The target is molybdopterin-guanine dinucleotide biosynthesis protein B from Alphaproteobacteria. Its site comprises two strands available for backbone pairing, with neighbouring loops and helices. The binder is a 77-residue miniprotein with three strands and a helix.

Target sequence: MRPTPPVIGFAAPSGTGKTTLMAQVIAQLRREGFRIGAIKHGHHPADPDTPGKDTHRFRQAGAKTVLFACPERWFLIQELDPGAEPDLDQQLTLFAHHDLVLVEGYKDDDHPKIAIYREGVTDPDTIKRLTNIIAIATDMPELAIGIEPPPPLLDLNDPQAVSKFICHFTGLIKKIG

Starting binder: GESIDLASLEEDVEFEDDETGEIKTATLTIKVVFFKKDKDGKPALLFEFKSKDLHPKVIEAGVDLAKRFVDLVEAKQ

Co-folded model of the target and the binder:
């Protein structure tokens, strides 16, 4: 058994309901007793460590590691060497104790992906460019977009069916009684 | 700067209650963010940890996870 858990990506443009479906699938799999990790590749505009805070002052003075604590939560900030940036494989090492990791983004990585096609929203060419599509979640039950062999179609509006497919594909069979 | 959400995860941490000796479990919630300062700044990782119980073993588990991940990221280059 590999030390890292299976990985399933959700690939879709904005406006297709990707985040909603992912959240519903996570909730369903957690109800079945699985420990689910999530990776989201997105950009945000601001450094969470702001100028003027004591942690920022310590970092400016050369402290590479700063711990900041509040009630019930704490932060560790670690400066990295120039050019260091985590990749997907490195991020996956965080999930050694998880049954499954769902990934949003990293479209060019070779992990298995469920593509989302919503009529009137999704451009079929976007899906055709994806690697390693294992299914298409869609609102069009007779969708045909020219991928060979054609992937299975899943009902985009039925998160339980998507969750069952994921369990079948990954071999997850644990259930809460 | 620019930041990237990398991971959201949970870890169960076992520890011995200081008063009773009973084994307890705390759920440690972890969020990992990568951020890069302006062109003149250094990249950094932020680890946000949350737990209802801040027993030293829970804090140690979070710190250990962060150190292992940092070491992995920096060993690449």
């Amino acid at each position: 058994m590999r030390p890292t858990p299976p990985v399933i990506g959700f690939a879709a443009p904005s406006g297709t309901g990707k985040t909603t479906l992912m959240a519903q699938v996570i909730a369903q799999l957690r109800r079945e007793g699985f420990r689910i990790g999530a990776i989201k590749h997105g950009h945000h505009p601001a450094d969470p460590d702001t100028p003027g805070k004591d942690t920022h002052r310590f970092r400016q003075a050369g402290a590479k590691t700063v711990l900041f604590a509040c009630p019930e939560r704490w932060f560790l900030i670690q400066e990295l060497d120039p050019g260091a940036e985590p990749d997907l494989d490195q991020q996956l090492t965080l999930f050694a104790h998880h049954d499954l990791v769902l990934v949003e983004g990293y479209k060019d990585d070779d992990h298995p992906k469920i593509a989302i096609y919503r009529e009137g929203v999704t451009d079929p060419d976007t899906i055709k460019r994806l690697t390693n599509i294992i299914a298409i979640a869609t609102d069009m039950p007779e969708l045909a977009i020219g991928i060979e062999p054609p992937p299975p179609l899943l009902d985009l509006n039925d998160p339980q069916a998507v969750s069952k497919f994921i369990c079948h594909f990954t071999g997850l069979i644990k259930k809460i009684g | 700067g620019e930041s990237i959400d990398l991971a959201s995860l949970e870890e169960d941490v076992e520890f011995e209650d200081d008063e009773t000796g009973e084994i307890k479990t705390a759920t440690l919630t972890i969020k990992v963010v990568f951020f890069k300062k302006d062109k003149d700044g250094k990249p950094a990782l932020l680890f946000e940890f949350k737990s209802k119980d801040l027993h030293p073993k829970v804090i140690e588990a979070g710190v250990d996870l962060a150190k292992r991940f940092v070491d992995l990221v920096e060993a690449k280059q």

All structures and outcomes here are computed, not measured in an assay. Each design adds mutations to the template, meaning the best binder so far.

Problem: Rate E11A as positive, negative, or null for predicted affinity.

Solution: Negative, most likely. On the binder's first strand, E11 hydrogen-bonds to target H97 and rests against it. Alanine keeps neither contact, which probably explains the decline, and the template stays.

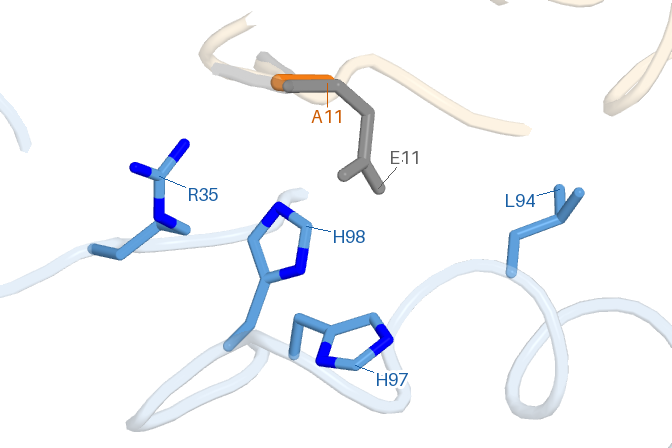
E11A, with the old side chain gray, the new one orange, and target R35, L94, H97 and H98 blue. Each close-up shows one of several predicted models, with close polar atoms joined by dashes; some don't hold up in repeat predictions, and the text doesn't count them.

Problem: In the computational model, does S8T+E48Q tighten or loosen the complex?

Solution: It loosens the modelled complex. First-strand T8 retains the backbone hydrogen bond to target A38, but third-strand Q48 loses the salt bridge to target R73. The missing charge is a plausible cause, though neither mutation is tested alone.

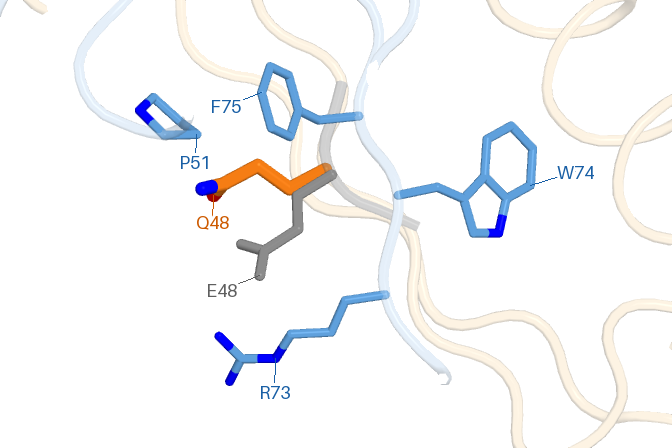
E48Q with target P51, R73, W74 and F75.

Problem: How does F47Y+E74Y affect recognition of the target?

Solution: Predicted recognition suffers. Third-strand Y47 holds target L76 as phenylalanine does. On the binder's helix, Y74 removes a like charge near target D81 but gives up contact with target L80. The helix also loses packing against target L76 and Q90, so the larger side chains may disturb its fit.

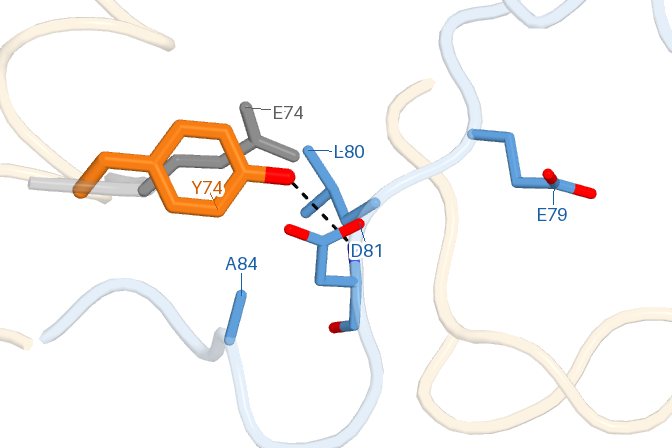
E74Y with target E79, L80, D81 and A84.

Problem: Should I expect S3Q+K50A to boost binding?

Solution: Yes, a boost is predicted, and this becomes the template. First-strand Q3 loses a backbone bond to target H44, and third-strand A50 only grazes target R73, where lysine makes firm contact. These losses do not explain the gain. A new backbone bond between binder L6 and target K40 may contribute, but neither mutation can be credited alone.

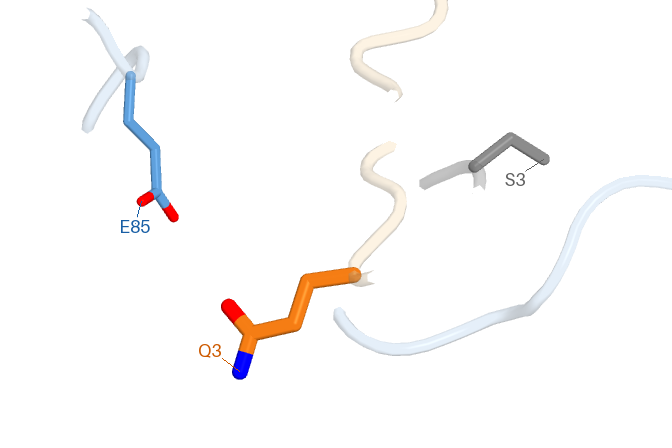
S3Q with target E85, the old binder laid onto the new pose.

Problem: Rate E11R+E74I as positive, negative, or null for predicted affinity.

Solution: Strongly negative, most likely. Binder R11 loses the hydrogen bond to target H97 and brings a positive charge near target R35. Binder I74 cannot make glutamate's side-chain hydrogen bond to the backbone of target D81, and scarcely reaches target L80. Either change could be costly.

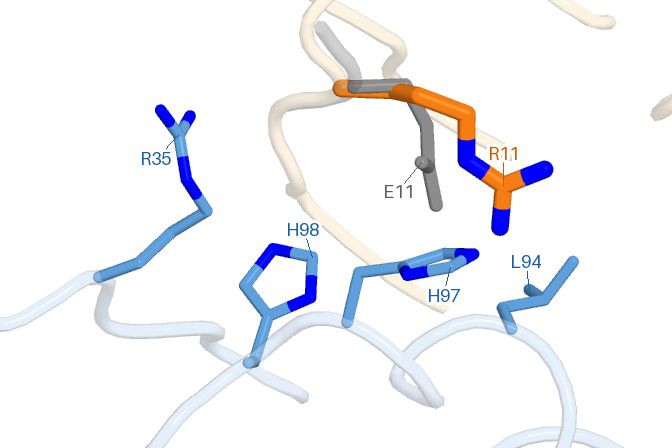
E11R with target R35, L94, H97 and H98.

Problem: In the model, does Q3H+L54F tighten or loosen the complex?

Solution: It loosens the modelled complex. Binder H3, like the glutamine before it, finds no firm partner. In a binder loop, L54 touches target E72 and W74, whereas F54 keeps only W74. Leucine may fit this spot better, although the paired mutations leave that open.

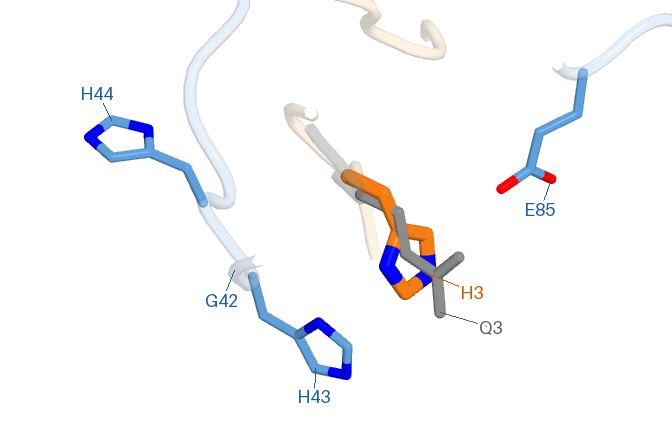
Q3H with target G42, H43, H44 and E85.

Problem: What does F34D+E48D do to recognition of the target?

Solution: Predicted recognition suffers greatly. On the second strand, F34 lies against target L80, E85 and P86. D34 gains a backbone hydrogen bond to target H44, but abandons that packing and sets a negative charge beside E85. Binder D48 keeps glutamate's contacts, so suspicion falls on F34D.

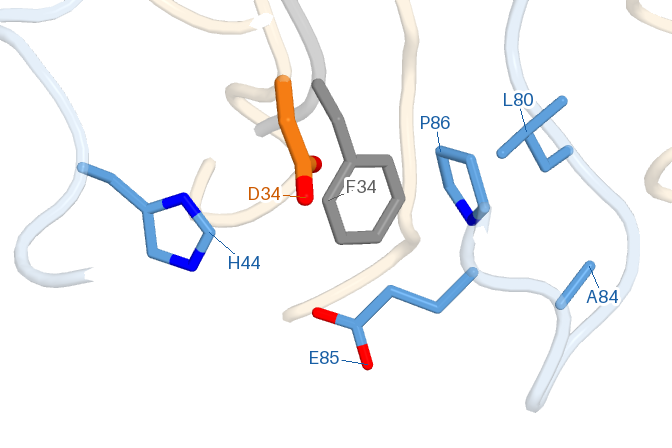
F34D with target H44, L80, E85 and P86.

Problem: Should I expect I59V to boost binding?

Solution: No, expect essentially no change, and the template stays. This helix position touches target W74 with either side chain, so isoleucine's extra carbon appears dispensable.

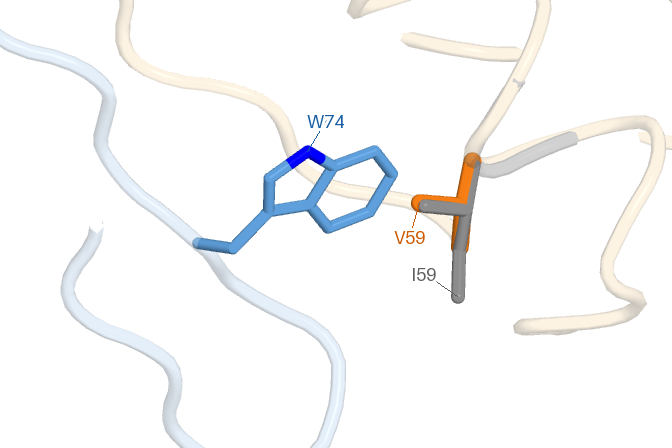
I59V with target W74.

Problem: Rate V73Y as positive, negative, or null for predicted affinity.

Solution: Strongly negative, most likely. On the binder's helix, V73 sits against target P86. Tyrosine keeps that contact and adds target L80, yet binder E10 loses its salt bridge to target R35, and binder E11 its hydrogen bond to target H97. The bulky ring may shift the whole binder.

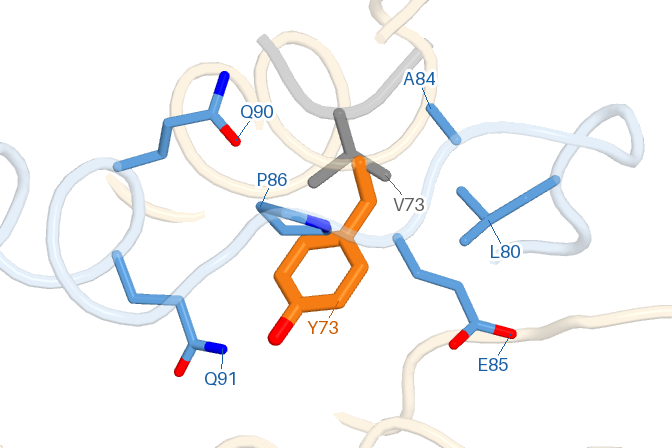
V73Y with target L80, A84, E85 and P86.

Problem: In the model, does L46I+V58I tighten or loosen the complex?

Solution: It loosens the modelled complex. Third-strand L46 spans target F75 and I77, while isoleucine, branching nearer the backbone, reaches only I77. Binder I58 makes fuller contact with target W74 than valine does, but binder L54 loses its own contact there. The losses seem to outweigh the gain.

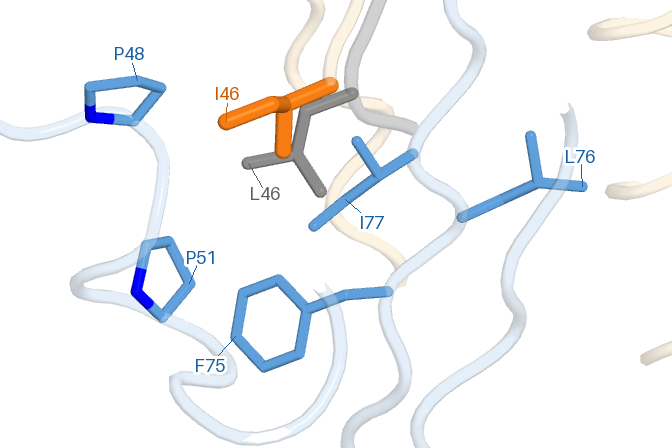
L46I with target P48, F75, L76 and I77.

Problem: Could you help me understand the effect of I4W+V32Y on recognition?

Solution: Predicted recognition looks essentially the same, so neither mutation is kept. First-strand W4 spreads over target K40 and G42 through H44, but loses a backbone bond to target H43 and contact with target P45. Second-strand Y32 still touches target L94 and adds a hydrogen bond to target Q91. These trades may cancel.

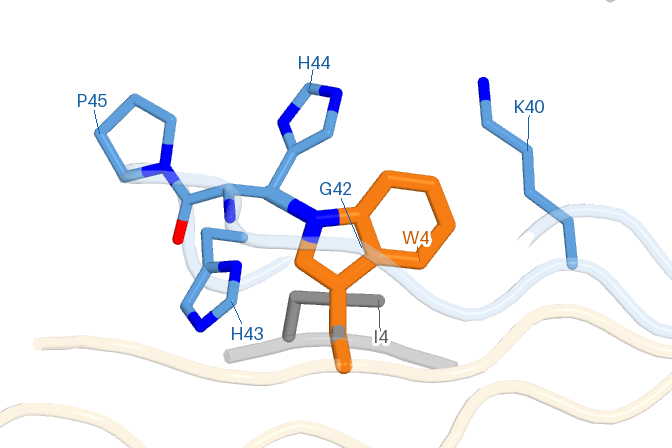
I4W with target K40, G42, H43, H44 and P45.

Problem: Should I expect E48D alone to boost binding?

Solution: Yes, a boost is predicted, and E48D joins the template. The shorter acid keeps the salt bridge to target R73 and the packing against target F75. It may seat the binder better, since binder E2, D5 and V33 gain contacts with target A46, Y106 and P48, respectively. This result also points to F34D as the harmful half of F34D+E48D.

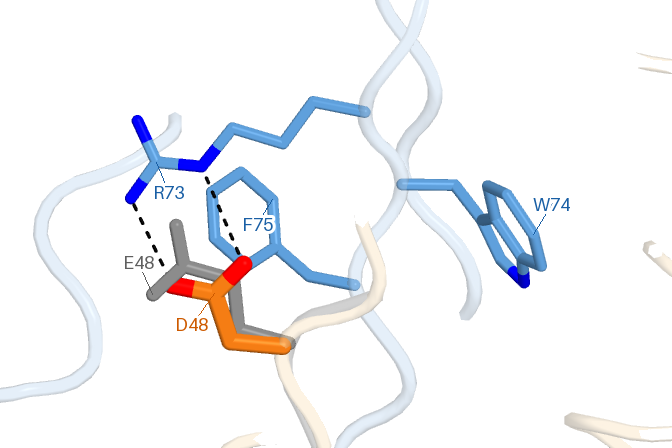
E48D with target R73, W74 and F75.

Problem: Rate F49Q+L54K as positive, negative, or null for predicted affinity.

Solution: Strongly negative, most likely. In the template, third-strand F49 and loop residue L54 both lie against target W74. Polar replacements plausibly strip that ring of its hydrophobic cover, but the prediction cannot place this design reliably, so its contacts are unknown.

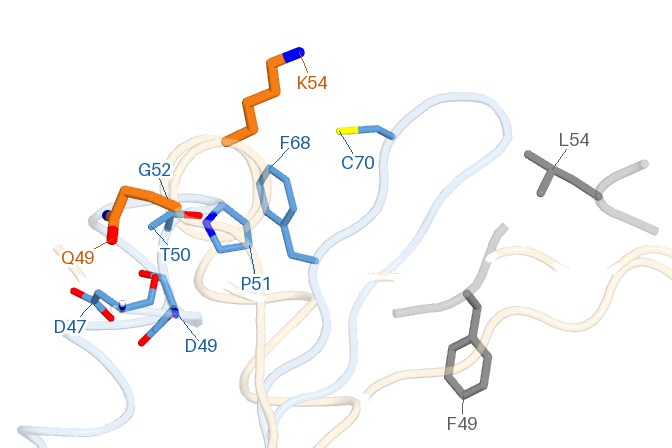
F49Q+L54K laid onto the earlier design's pose, with target D47, D49, P51, F68 and C70.

Problem: In the model, does D5E tighten or loosen the complex?

Solution: It loosens the modelled complex greatly. First-strand D5 hydrogen-bonds to target H41, Q91 and Y106. Glutamate has the same charge but loses all these bonds, and nearby backbone pairing with target G42 and A46 goes too. Side-chain length appears critical here.

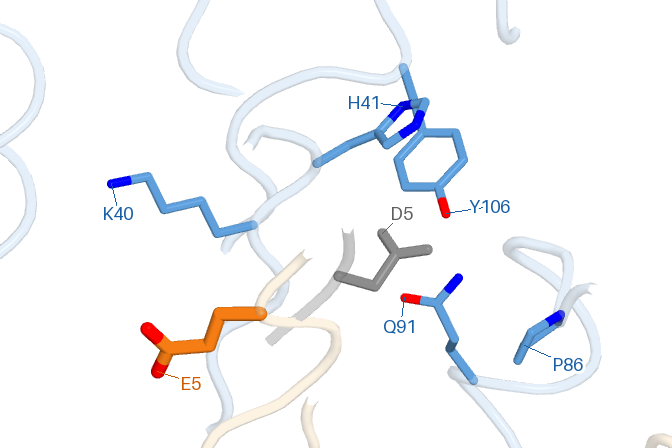
D5E with target K40, H41, Q91 and Y106.

Problem: How does F34H affect recognition of the target?

Solution: Predicted recognition is about the same, and the template keeps F34. Histidine loses contact with target L80 but still rests on target E85 and P86. That suggests aspartate's trouble at this position is its charge or lack of a ring, more than the loss of L80.

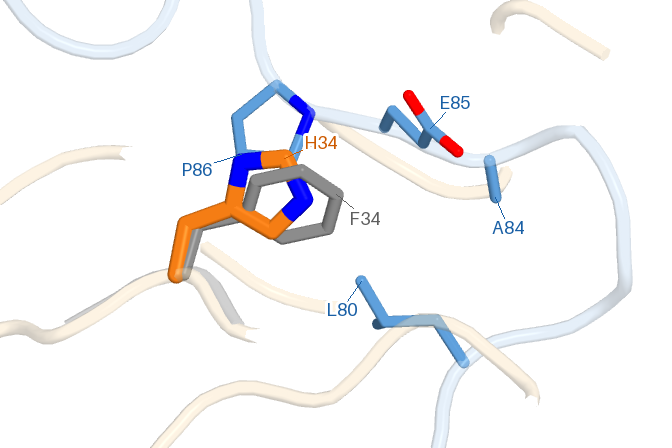
F34H with target L80, A84, E85 and P86.

Problem: Should I expect F35Y to boost binding?

Solution: No, expect a steep decline. Second-strand F35 leans on target P48, whereas tyrosine only brushes target A46. The binder's first strand also loses hydrogen bonds to target H41, G42 and A46. Perhaps the added hydroxyl cannot fit without displacing this stretch of the target.

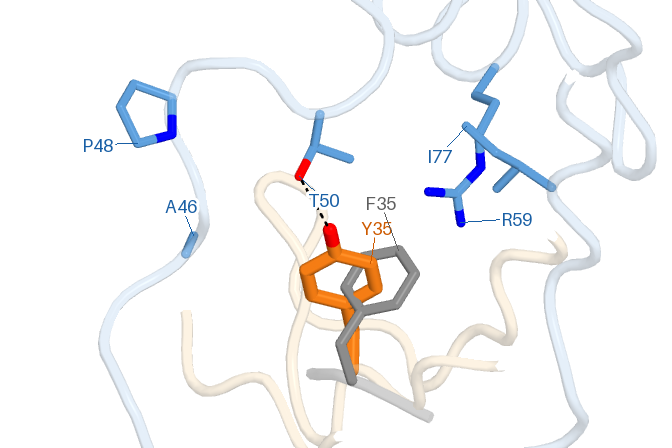
F35Y with target A46, P48, T50, R59 and I77.

Problem: Rate A66K as positive, negative, or null for predicted affinity.

Solution: Strongly negative, most likely. On the binder's helix, A66 nestles against target L76. Lysine keeps that contact and adds a hydrogen bond to target Q78, but first-strand bonds to target H41, G42 and A46 disappear. Making room for the long side chain may pull the interface out of alignment.

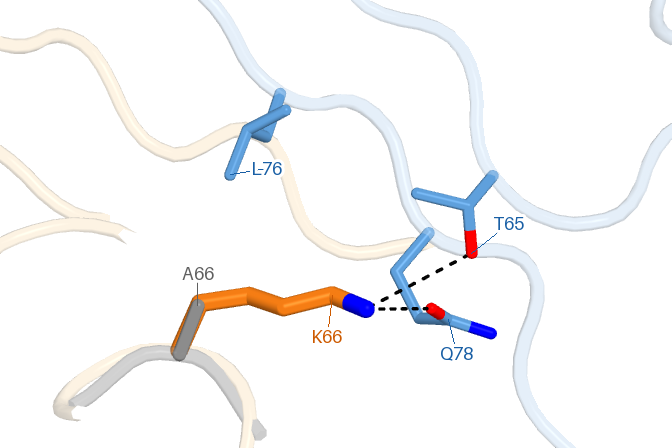
A66K with target T65, L76 and Q78.

The best design carries S3Q+E48D+K50A. It is predicted to bind far better than the starting binder, with a confidently modelled interface.

Final binder: GEQIDLASLEEDVEFEDDETGEIKTATLTIKVVFFKKDKDGKPALLFDFASKDLHPKVIEAGVDLAKRFVDLVEAKQ

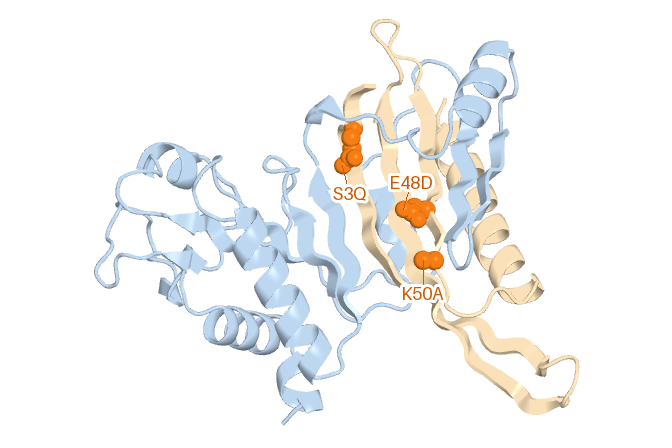
The final complex, with the target pale blue, the binder pale orange, and the side chains of S3Q+E48D+K50A as orange spheres.

Against this target, the predictions favor backbone pairing along two edges: the binder's first strand with the target stretch from A38 to A46, and its third strand and following loop with target E72 to L80. They also favor precisely placed acids on the binder: D5 for target H41, Q91 and Y106, E11 for target H97, and an acid at position 48, preferably aspartate, for target R73. Binder Q3 and A50 are favored as a pair.

For packing, the predictions favor hydrophobic binder residues at 49, 54 and 59 around target W74, a ring at 34 against target E85 and P86, and phenylalanine at 35 against target P48. Small side chains suit binder positions 66 and 73. The changes to avoid are an acid at 34, a longer acid at 5, a ring hydroxyl at 35, polar residues at 49 and 54 together, and bulk at 66 or 73, where a new local contact comes with bonds lost elsewhere.